Mutations in a minibinder against an Enterococcus WxL domain-containing protein

The starting design is an 82-residue, three-helix minibinder that lays its first two helices against strands and loops of its target, a WxL domain-containing protein from Enterococcus. Nothing here is measured by experiment; all structures and binding effects are computed predictions.

Target sequence: MKKLMKVALLGITLLTVPSVTYAATYLSAFSLSLPGANTSVSTGLGQTKETSGANGQILVTVSKQKFDARQTDEQGNSGDWRRQISKGDTAGLPGNSNQLKGDKMKLTISSNWNATTDSKNGSWKSN

Starting binder sequence: NDGLSEEDEEEEMLMILELVQDTLEMMVDVIAKLKGKNEERQDQVLAMHQKFQDEAVQGKFKTLKQAKKAVRKIKAKVAKLQ

Modelled complex:
Amino acid sequence: MKKLMKVALLGITLLTVPSVTYAATYLSAFSLSLPGANTSVSTGLGQTKETSGANGQILVTVSKQKFDARQTDEQGNSGDWRRQISKGDTAGLPGNSNQLKGDKMKLTISSNWNATTDSKNGSWKSN
Amino acid sequence: NDGLSEEDEEEEMLMILELVQDTLEMMVDVIAKLKGKNEERQDQVLAMHQKFQDEAVQGKFKTLKQAKKAVRKIKAKVAKLQ
Repeated sequence: MKKLMKVALLGITLLTVPSVTYAATYLSAFSLSLPGANTSVSTGLGQTKETSGANGQILVTVSKQKFDARQTDEQGNSGDWRRQISKGDTAGLPGNSNQLKGDKMKLTISSNWNATTDSKNGSWKSN
Repeated sequence: NDGLSEEDEEEEMLMILELVQDTLEMMVDVIAKLKGKNEERQDQVLAMHQKFQDEAVQGKFKTLKQAKKAVRKIKAKVAKLQ
């Protein structure tokens, strides 16, 4: 058990254990190409919620345009959108009370209707 | 490899992870403090955060010594930017 958790954390670095995720209190990288025209894209289910309903955080390191972000569980329960964030922002990602400890979590981002396709990079955590 | 216990290797890898995460979080705090005060310096710390995270994800830090060396460089650079 303990050894598998260590390997999985290093495996995220090495990508060797696909069914294991980061604990939600650790920052995960995101790197997404976000199409314009109010399109949504998501990371994989890369985090395991540690505290039910908790707020997360996002840091945006690369973006040419403002965009919206939220955290979403594997069942489709989403926190409220954090709107109009851009490069250099650190922002909270609201939780949802139905996002329970142990749930797999992903980051979802969405473009403005008048945006062009553009890279979004940074770090995020579900807790 | 076989000369070290699995427990020692696991413990070192956990220490590397914790050090990496602490350093990423320190840079998040510095980036937040620089917002609205100095865009050029904020951009430099943003780039450092991205690079360090990429290196960690790619498995560059195989020993605690390697991780500590990288972290000392980051802290020195960040101190000059504050």

Along the binder's helix 1, E6 and E10 rest on target K3 and K6, and L17 and Q21 lie against target Y26. Binder Q21 also hydrogen-bonds to the backbone of target L27, while binder E25 touches that leucine and forms a salt bridge with target K125. Binder V28 and I31 meet target T90 and L59, respectively, and K35 in the following loop pairs with target D89.

On helix 2, Q42 hydrogen-bonds to the backbone of target G88, D43 pairs with target K87, and L46 sits on target T61, K87 and G88. Binder H49 and Q53 both hydrogen-bond to target S123 while touching target L59 and A29, respectively, and binder Q50 bonds to target T61.

Each candidate is made by mutating the template, meaning the best binder so far, which is initially the starting design.

Weaker or stronger in prediction: the binder with A56R? Much weaker. Binder A56, on helix 2, has no stable contact with the target, yet with arginine there the binder can no longer be placed reliably. A long, charged side chain may be hard to accommodate, but the contacts do not explain the loss.

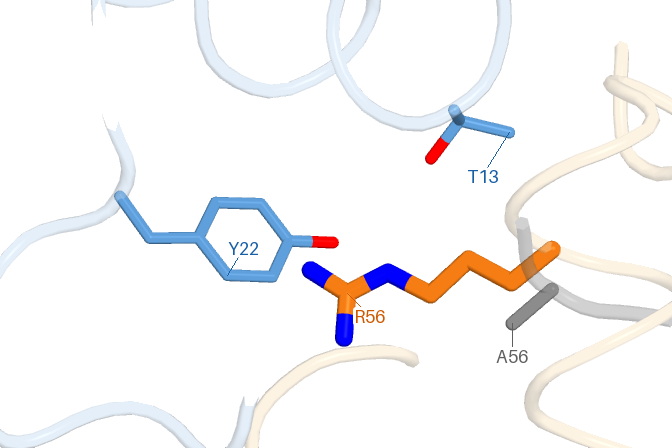
A56R overlaid on the template's pose near target T13 and Y22, with the old side chain gray, the new one orange and target residues blue. Throughout, dashed lines are the polar contacts of just the one model drawn; the text goes by what most predictions agree on, which may be fewer bonds.

Would E9D, L46W and Q53E hurt how this binder sticks to the target? Yes, they are predicted to hurt badly. In the template, E9 on helix 1 has no regular partner, L46 lies on target T61, K87 and G88, and Q53 engages target A29 and S123. The candidate has no convincing docked arrangement. Tryptophan may be too bulky, and glutamate loses the amide's ability to donate a hydrogen bond, but no single mutation can be blamed.

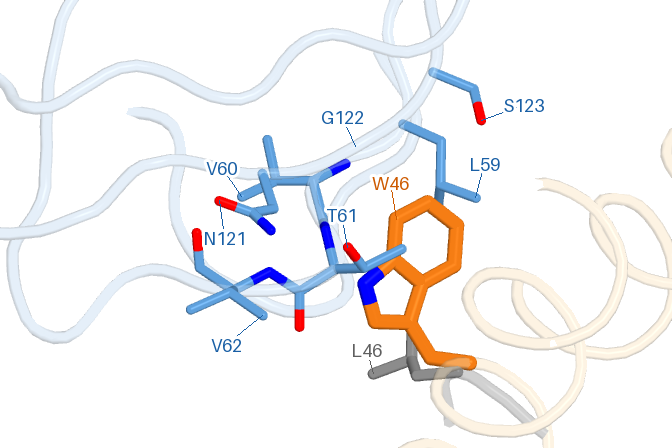
L46W overlaid on the template's pose, with target L59 to V62 and N121 to S123.

Assume E10D is introduced. Is binding to the target predicted to drop? Yes, it is predicted to drop. Binder E10 on helix 1 lies against target K6, whereas aspartate only grazes it, and the binder shifts. Since the charge is unchanged, the shorter reach is the likely cause.

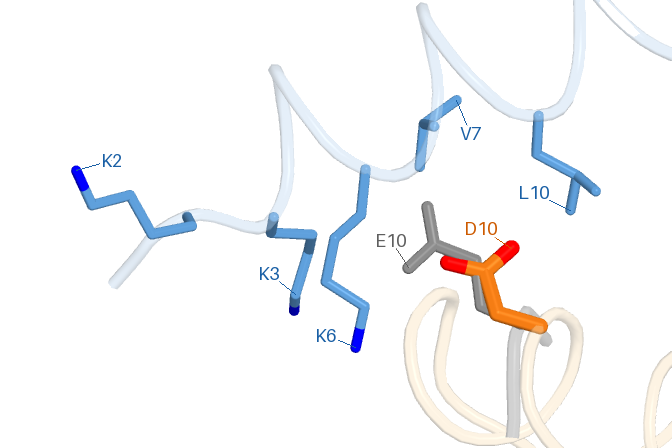
E10D with target K3, K6, V7 and L10.

Is the binder with E9Q, Q21E and E25L expected to be weaker or stronger? Far weaker. Binder E9 has no lasting contact, but Q21 touches target Y26 and bonds to the L27 backbone, and E25 pairs with target K125. No dependable pose emerges. Leucine cannot form that salt bridge, and glutamate puts a charge where a neutral amide sits, so either could contribute.

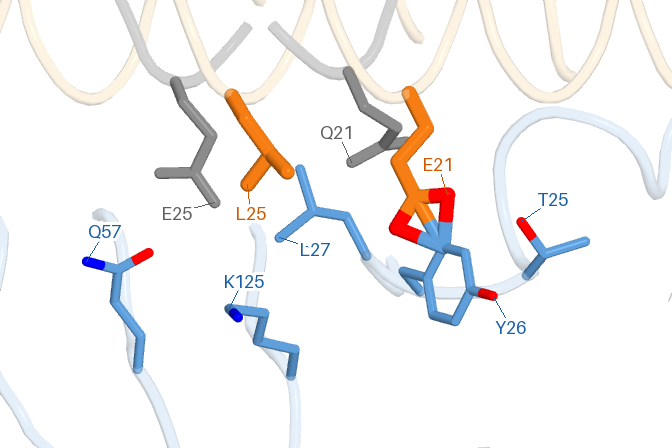
Q21E and E25L with target Y26, L27 and K125.

Would Q21L alone hurt the binder's hold? Yes, it is predicted to hurt a great deal. Leucine could in principle cover target Y26 as glutamine does, but its side chain cannot hydrogen-bond to the backbone of target L27. The binder's placement becomes uncertain, suggesting that this bond helps position helix 1.

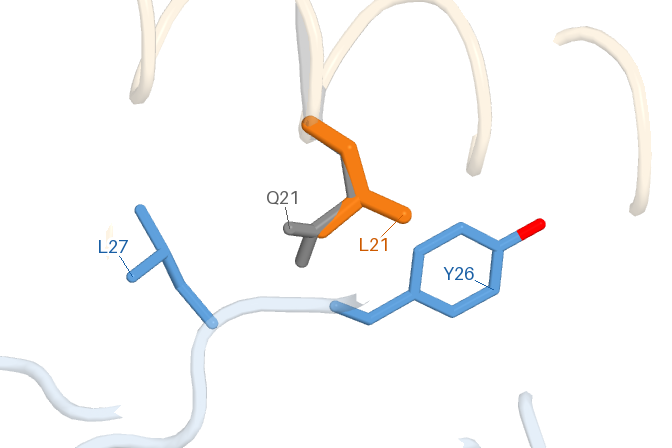
Q21L overlaid on the template's pose beside target Y26 and L27.

Suppose L17Y, L46N and Q53R are introduced. Does predicted binding drop? Yes, sharply. The template's leucines give nonpolar contact, L17 with target Y26 and L46 with target T61, K87 and G88, while its Q53 bonds to target S123. The candidate cannot be docked with confidence. Added bulk at 17, polarity at 46 and charge at 53 are all possible causes.

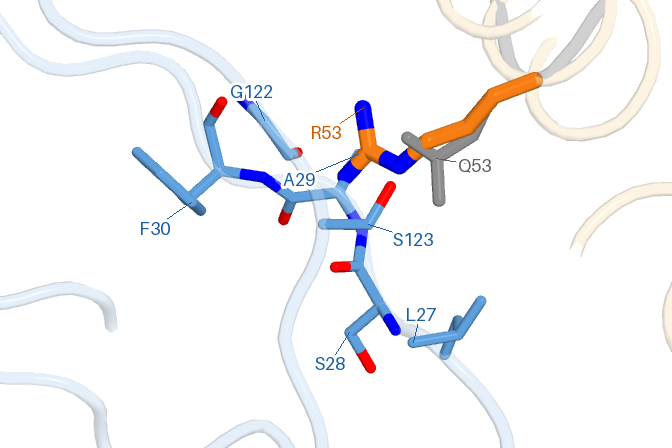
Q53R overlaid on the template's pose near target A29, G122 and S123.

Weaker or stronger, as modelled: the binder with Q21L, V28A and A56Y? Much weaker. Alanine trims the valine that touches target T90, tyrosine enlarges a position without a stable partner, and leucine removes the amide that bonds to target L27. No reliable pose results. Q21L does comparable damage alone, so this says little about the other two mutations.

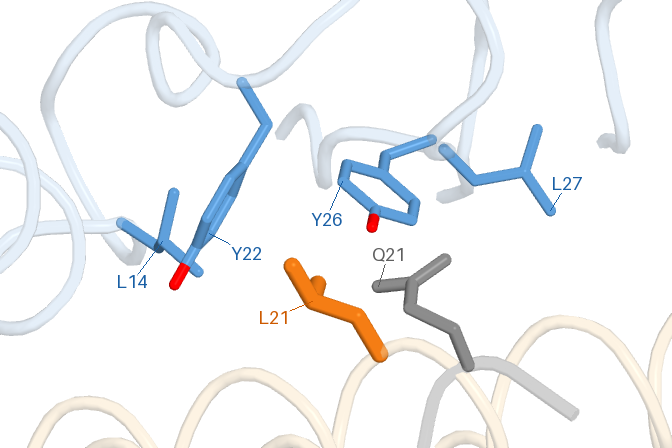
Q21L with target L14, Y22, Y26 and L27.

Would V20I, V28R and Q50A hurt how the binder sticks? Yes, a large loss is predicted. Binder V20 on helix 1 makes no consistent contact, V28 meets target T90, and Q50 bonds to target T61. The candidate's position is unresolved. Arginine may crowd the target's strands, and alanine cannot keep the hydrogen bond, but their effects are not separated.

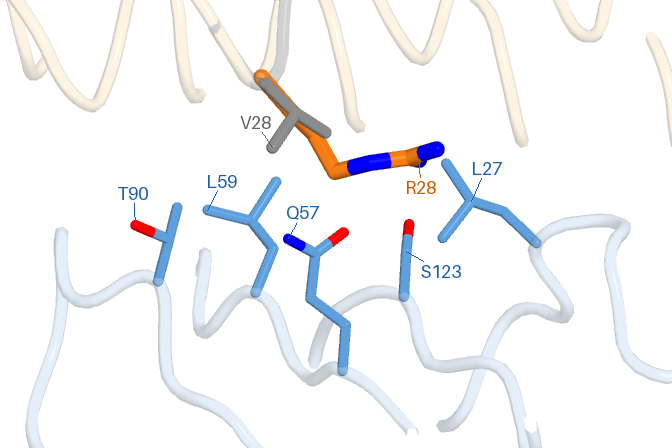
V28R overlaid on the template's pose near target Q57, L59 and T90.

Assume L17T is introduced. Is binding predicted to drop? No, it is predicted to rise. Threonine on helix 1 lies against target Y26, as leucine does, and the binder shifts. The smaller, branched side chain may let the helix settle better beside the ring, though the contacts alone do not show why. This candidate becomes the template.

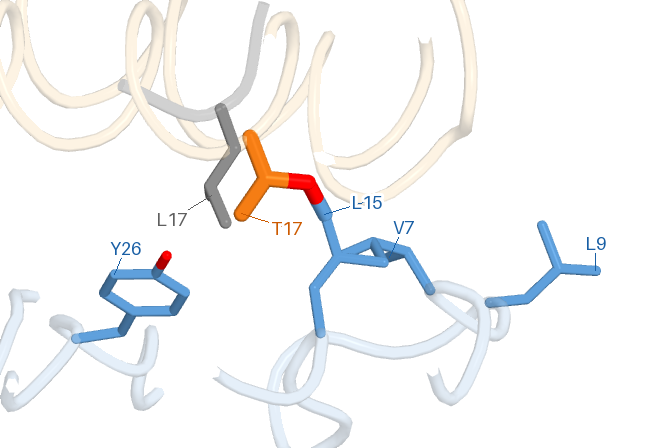
L17T with target V7, L9, L15 and Y26.

Weaker or stronger: the binder with T17A? Weaker, by prediction. Alanine loses threonine's steady contact with target Y26, and the pose moves. Taken with the leucine result, this suggests that position 17 suits a compact side chain still large enough to reach the ring. The template keeps T17.

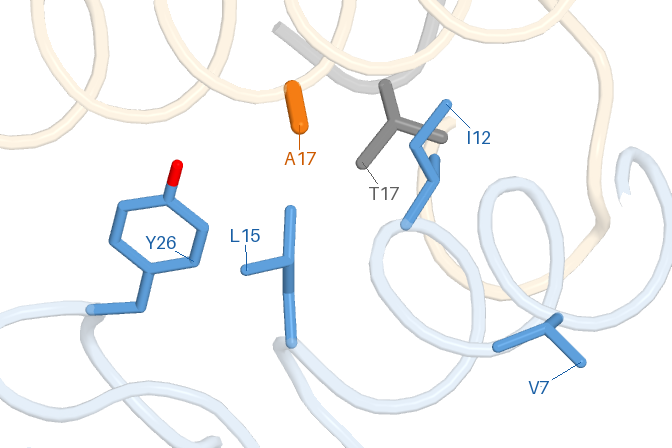
T17A with target V7, I12, L15 and Y26.

Would E6D, L24K and K35R hurt the binder's grip? Yes, they are predicted to hurt severely. Binder position 6 has no stable contact in either the current template or the candidate. On helix 1, L24 only brushes target L27, but K24 lies on target G88 and pairs with target D89, the former partner of binder K35. Binder R35 instead lands on target L27 and A29.

In this shifted pose, binder T17 leaves target Y26, Q21 loses its bond to target L27, and D43 parts from target K87. The new lysine may draw the binder out of register, although it is not tested alone. A new salt bridge need not make up for the contacts lost around it.

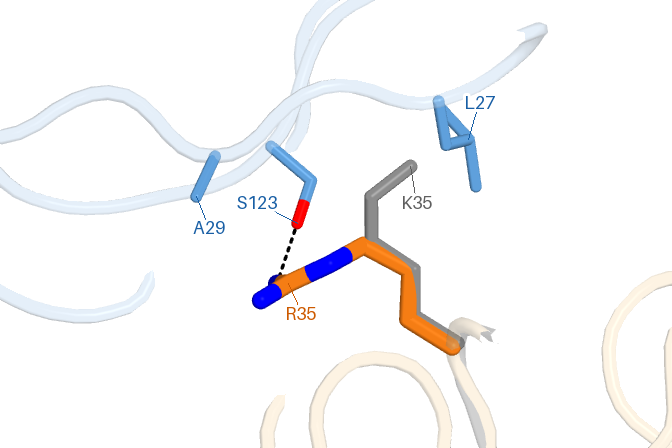
K35R with target L27, A29 and S123, the template overlaid on the candidate's pose.

Suppose Q21N, D22N and M48I are introduced. Is binding predicted to fall? No, it is predicted to rise. Binder N21 keeps the contact with target Y26 and the bond to the L27 backbone, though it no longer packs against L27. Unlike leucine or glutamate, it retains an amide, which may be why it is tolerated. Binder positions 22 and 48, on helices 1 and 2, have no stable contacts before or after.

Elsewhere, binder V28 gains contact with target L59 and binder V57 with target I12, while Q50 loses its bond to target T61. The gain cannot be assigned to one mutation, and all three enter the template.

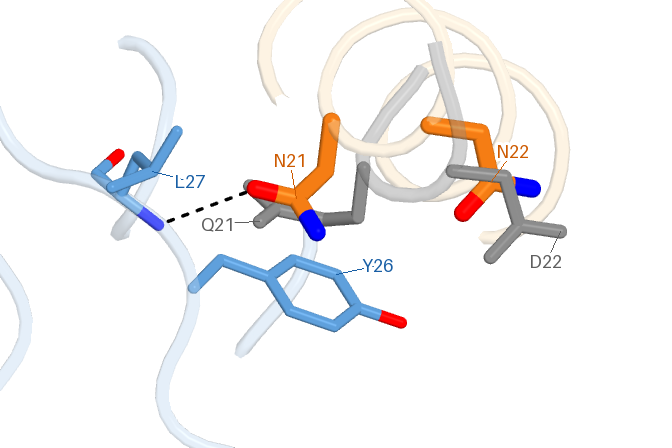
Q21N and D22N with target Y26 and L27.

Is the binder with I16L, V28A and I31F predicted to be weaker or stronger? Far weaker. On helix 1, I16 has no regular partner, whereas V28 and I31 both rest on target L59, with V28 also touching target T90. The candidate lacks a trustworthy pose. Shrinking one side chain while enlarging its neighbour may spoil the fit around that leucine.

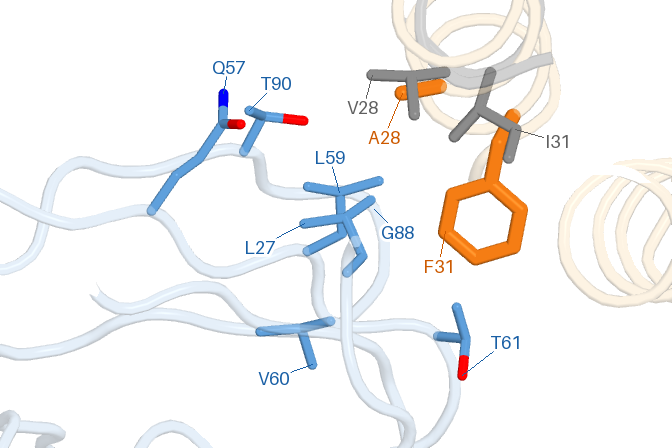
I31F and V28A with target L59, G88 and T90.

Would G3D, H49F and A70V hurt how this binder sticks? No, they are actually predicted to help. Binder H49 touches target L59 and hydrogen-bonds to S123; phenylalanine gives up the bond but spreads across target L59, T61 and S123. Binder Q50 regains its bond to target T61, Q53 adds one to the backbone of target G122, and V57 leaves target I12.

Binder positions 3 and 70, on helices 1 and 3, make no lasting target contact in either form. A nonpolar ring lying across the strands is therefore a plausible explanation, though H49F is not isolated. All three mutations join the template.

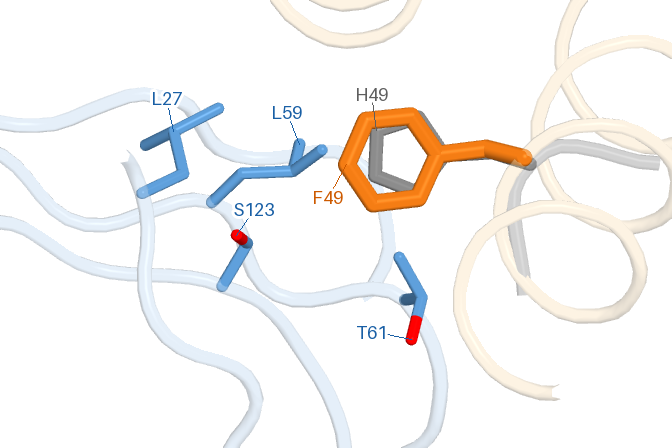
H49F with target L27, L59, T61 and S123.

Assume L46P is introduced. Is binding predicted to drop? Yes, steeply. Leucine covers target T61, K87 and G88, and with proline the binder finds no credible placement. Proline lacks both leucine's reach and the backbone NH used in helical hydrogen bonding, so it probably distorts helix 2 as well as removing contact.

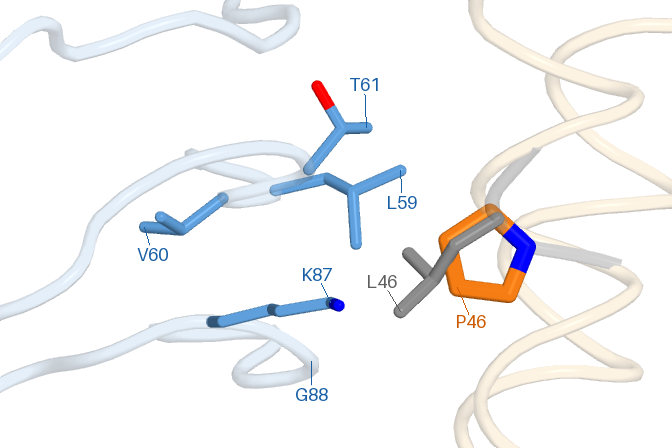
L46P overlaid on the template's pose near target T61, K87 and G88.

Weaker or stronger: the binder with L46M? It is predicted to be weaker. Methionine touches the same target residues, T61, K87 and G88, but the binder shifts and its Q53 loses the bond to the target G122 backbone. Branched leucine may seat helix 2 more precisely than flexible methionine, so shape seems to matter as well as nonpolar character.

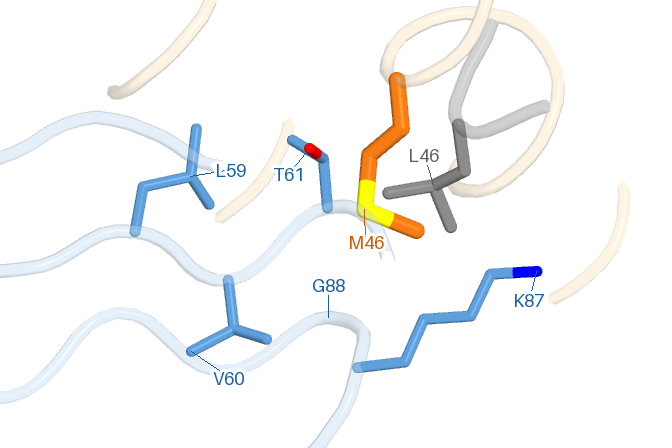
L46M with target L59, T61, K87 and G88.

Would E25R hurt the binder's hold on the target? Yes, it is predicted to hurt. Glutamate on helix 1 rests on target L27 and pairs with target K125. Arginine finds a hydrogen bond to the backbone of target T25 in a shifted pose, but brings positive charge close to K125. Trading attraction for repulsion probably outweighs the new bond.

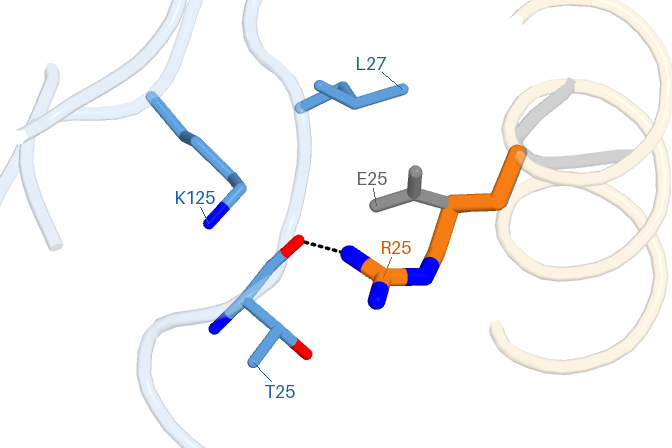
E25R with target T25, L27 and K125, the template overlaid on the candidate's pose.

Suppose E25V, Q42H and F49L are introduced. Does predicted binding drop? Yes, by a large margin. Binder V25 has no salt bridge to target K125 and hardly reaches target L27. Binder H42 keeps the backbone bond to target G88 and also leans on it, while L49 retains target L59 but loses T61 and S123.

The pose shifts, bringing binder L46 onto target L59, parting D43 from target K87, and leaving Q50 against target T61 without its hydrogen bond. The lost charge pairs and reduced coverage at 49 are likely contributors, in unknown shares. The template is unchanged.

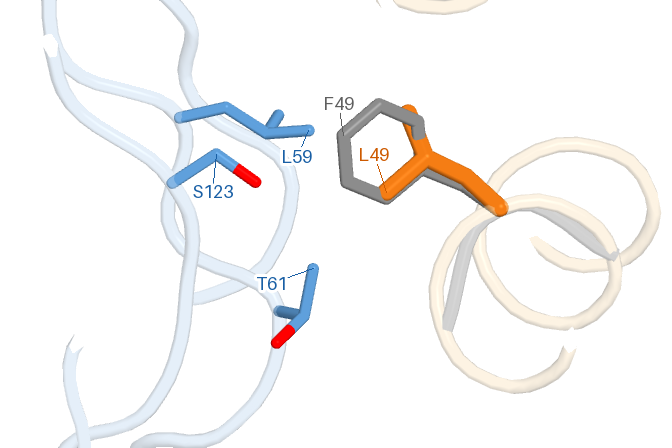
F49L with target L59, T61 and S123, the template overlaid on the candidate's pose.

The best design overall carries G3D, L17T, Q21N, D22N, M48I, H49F and A70V. It is predicted to bind far better than the starting design, and its interface is modelled with confidence.

Final binder sequence: NDDLSEEDEEEEMLMITELVNNTLEMMVDVIAKLKGKNEERQDQVLAIFQKFQDEAVQGKFKTLKQAKKVVRKIKAKVAKLQ

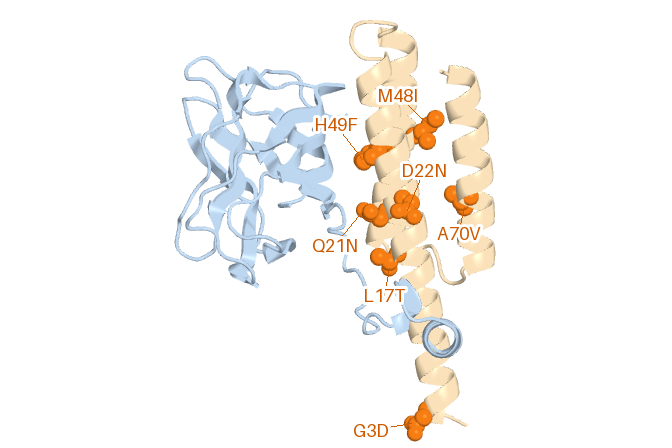
The whole final complex, with the target pale blue, the binder pale orange and side chains that differ from the start as orange spheres.

Against the target's Y26 and L27 loop, the predictions favor a compact threonine at binder position 17 and an amide at 21 that can bond to the backbone. Over target L59, T61 and G88, they favor well-fitted nonpolar side chains: binder I31, L46 and the aromatic F49. Around these, they favor complementary charges, with binder E25, K35 and D43 facing target K125, D89 and K87, respectively. Binder glutamines supply further hydrogen bonds, Q42 to target G88, Q50 to target T61, and Q53 to target G122 and S123.

The predictions from single mutations argue against aspartate at binder position 10, alanine at 17, leucine at 21, arginine at 25 or 56, and proline or methionine at 46. Less certainly, since these mutations come only in groups, they also disfavor resizing 28 and 31, placing lysine at 24, and putting a charge at 53.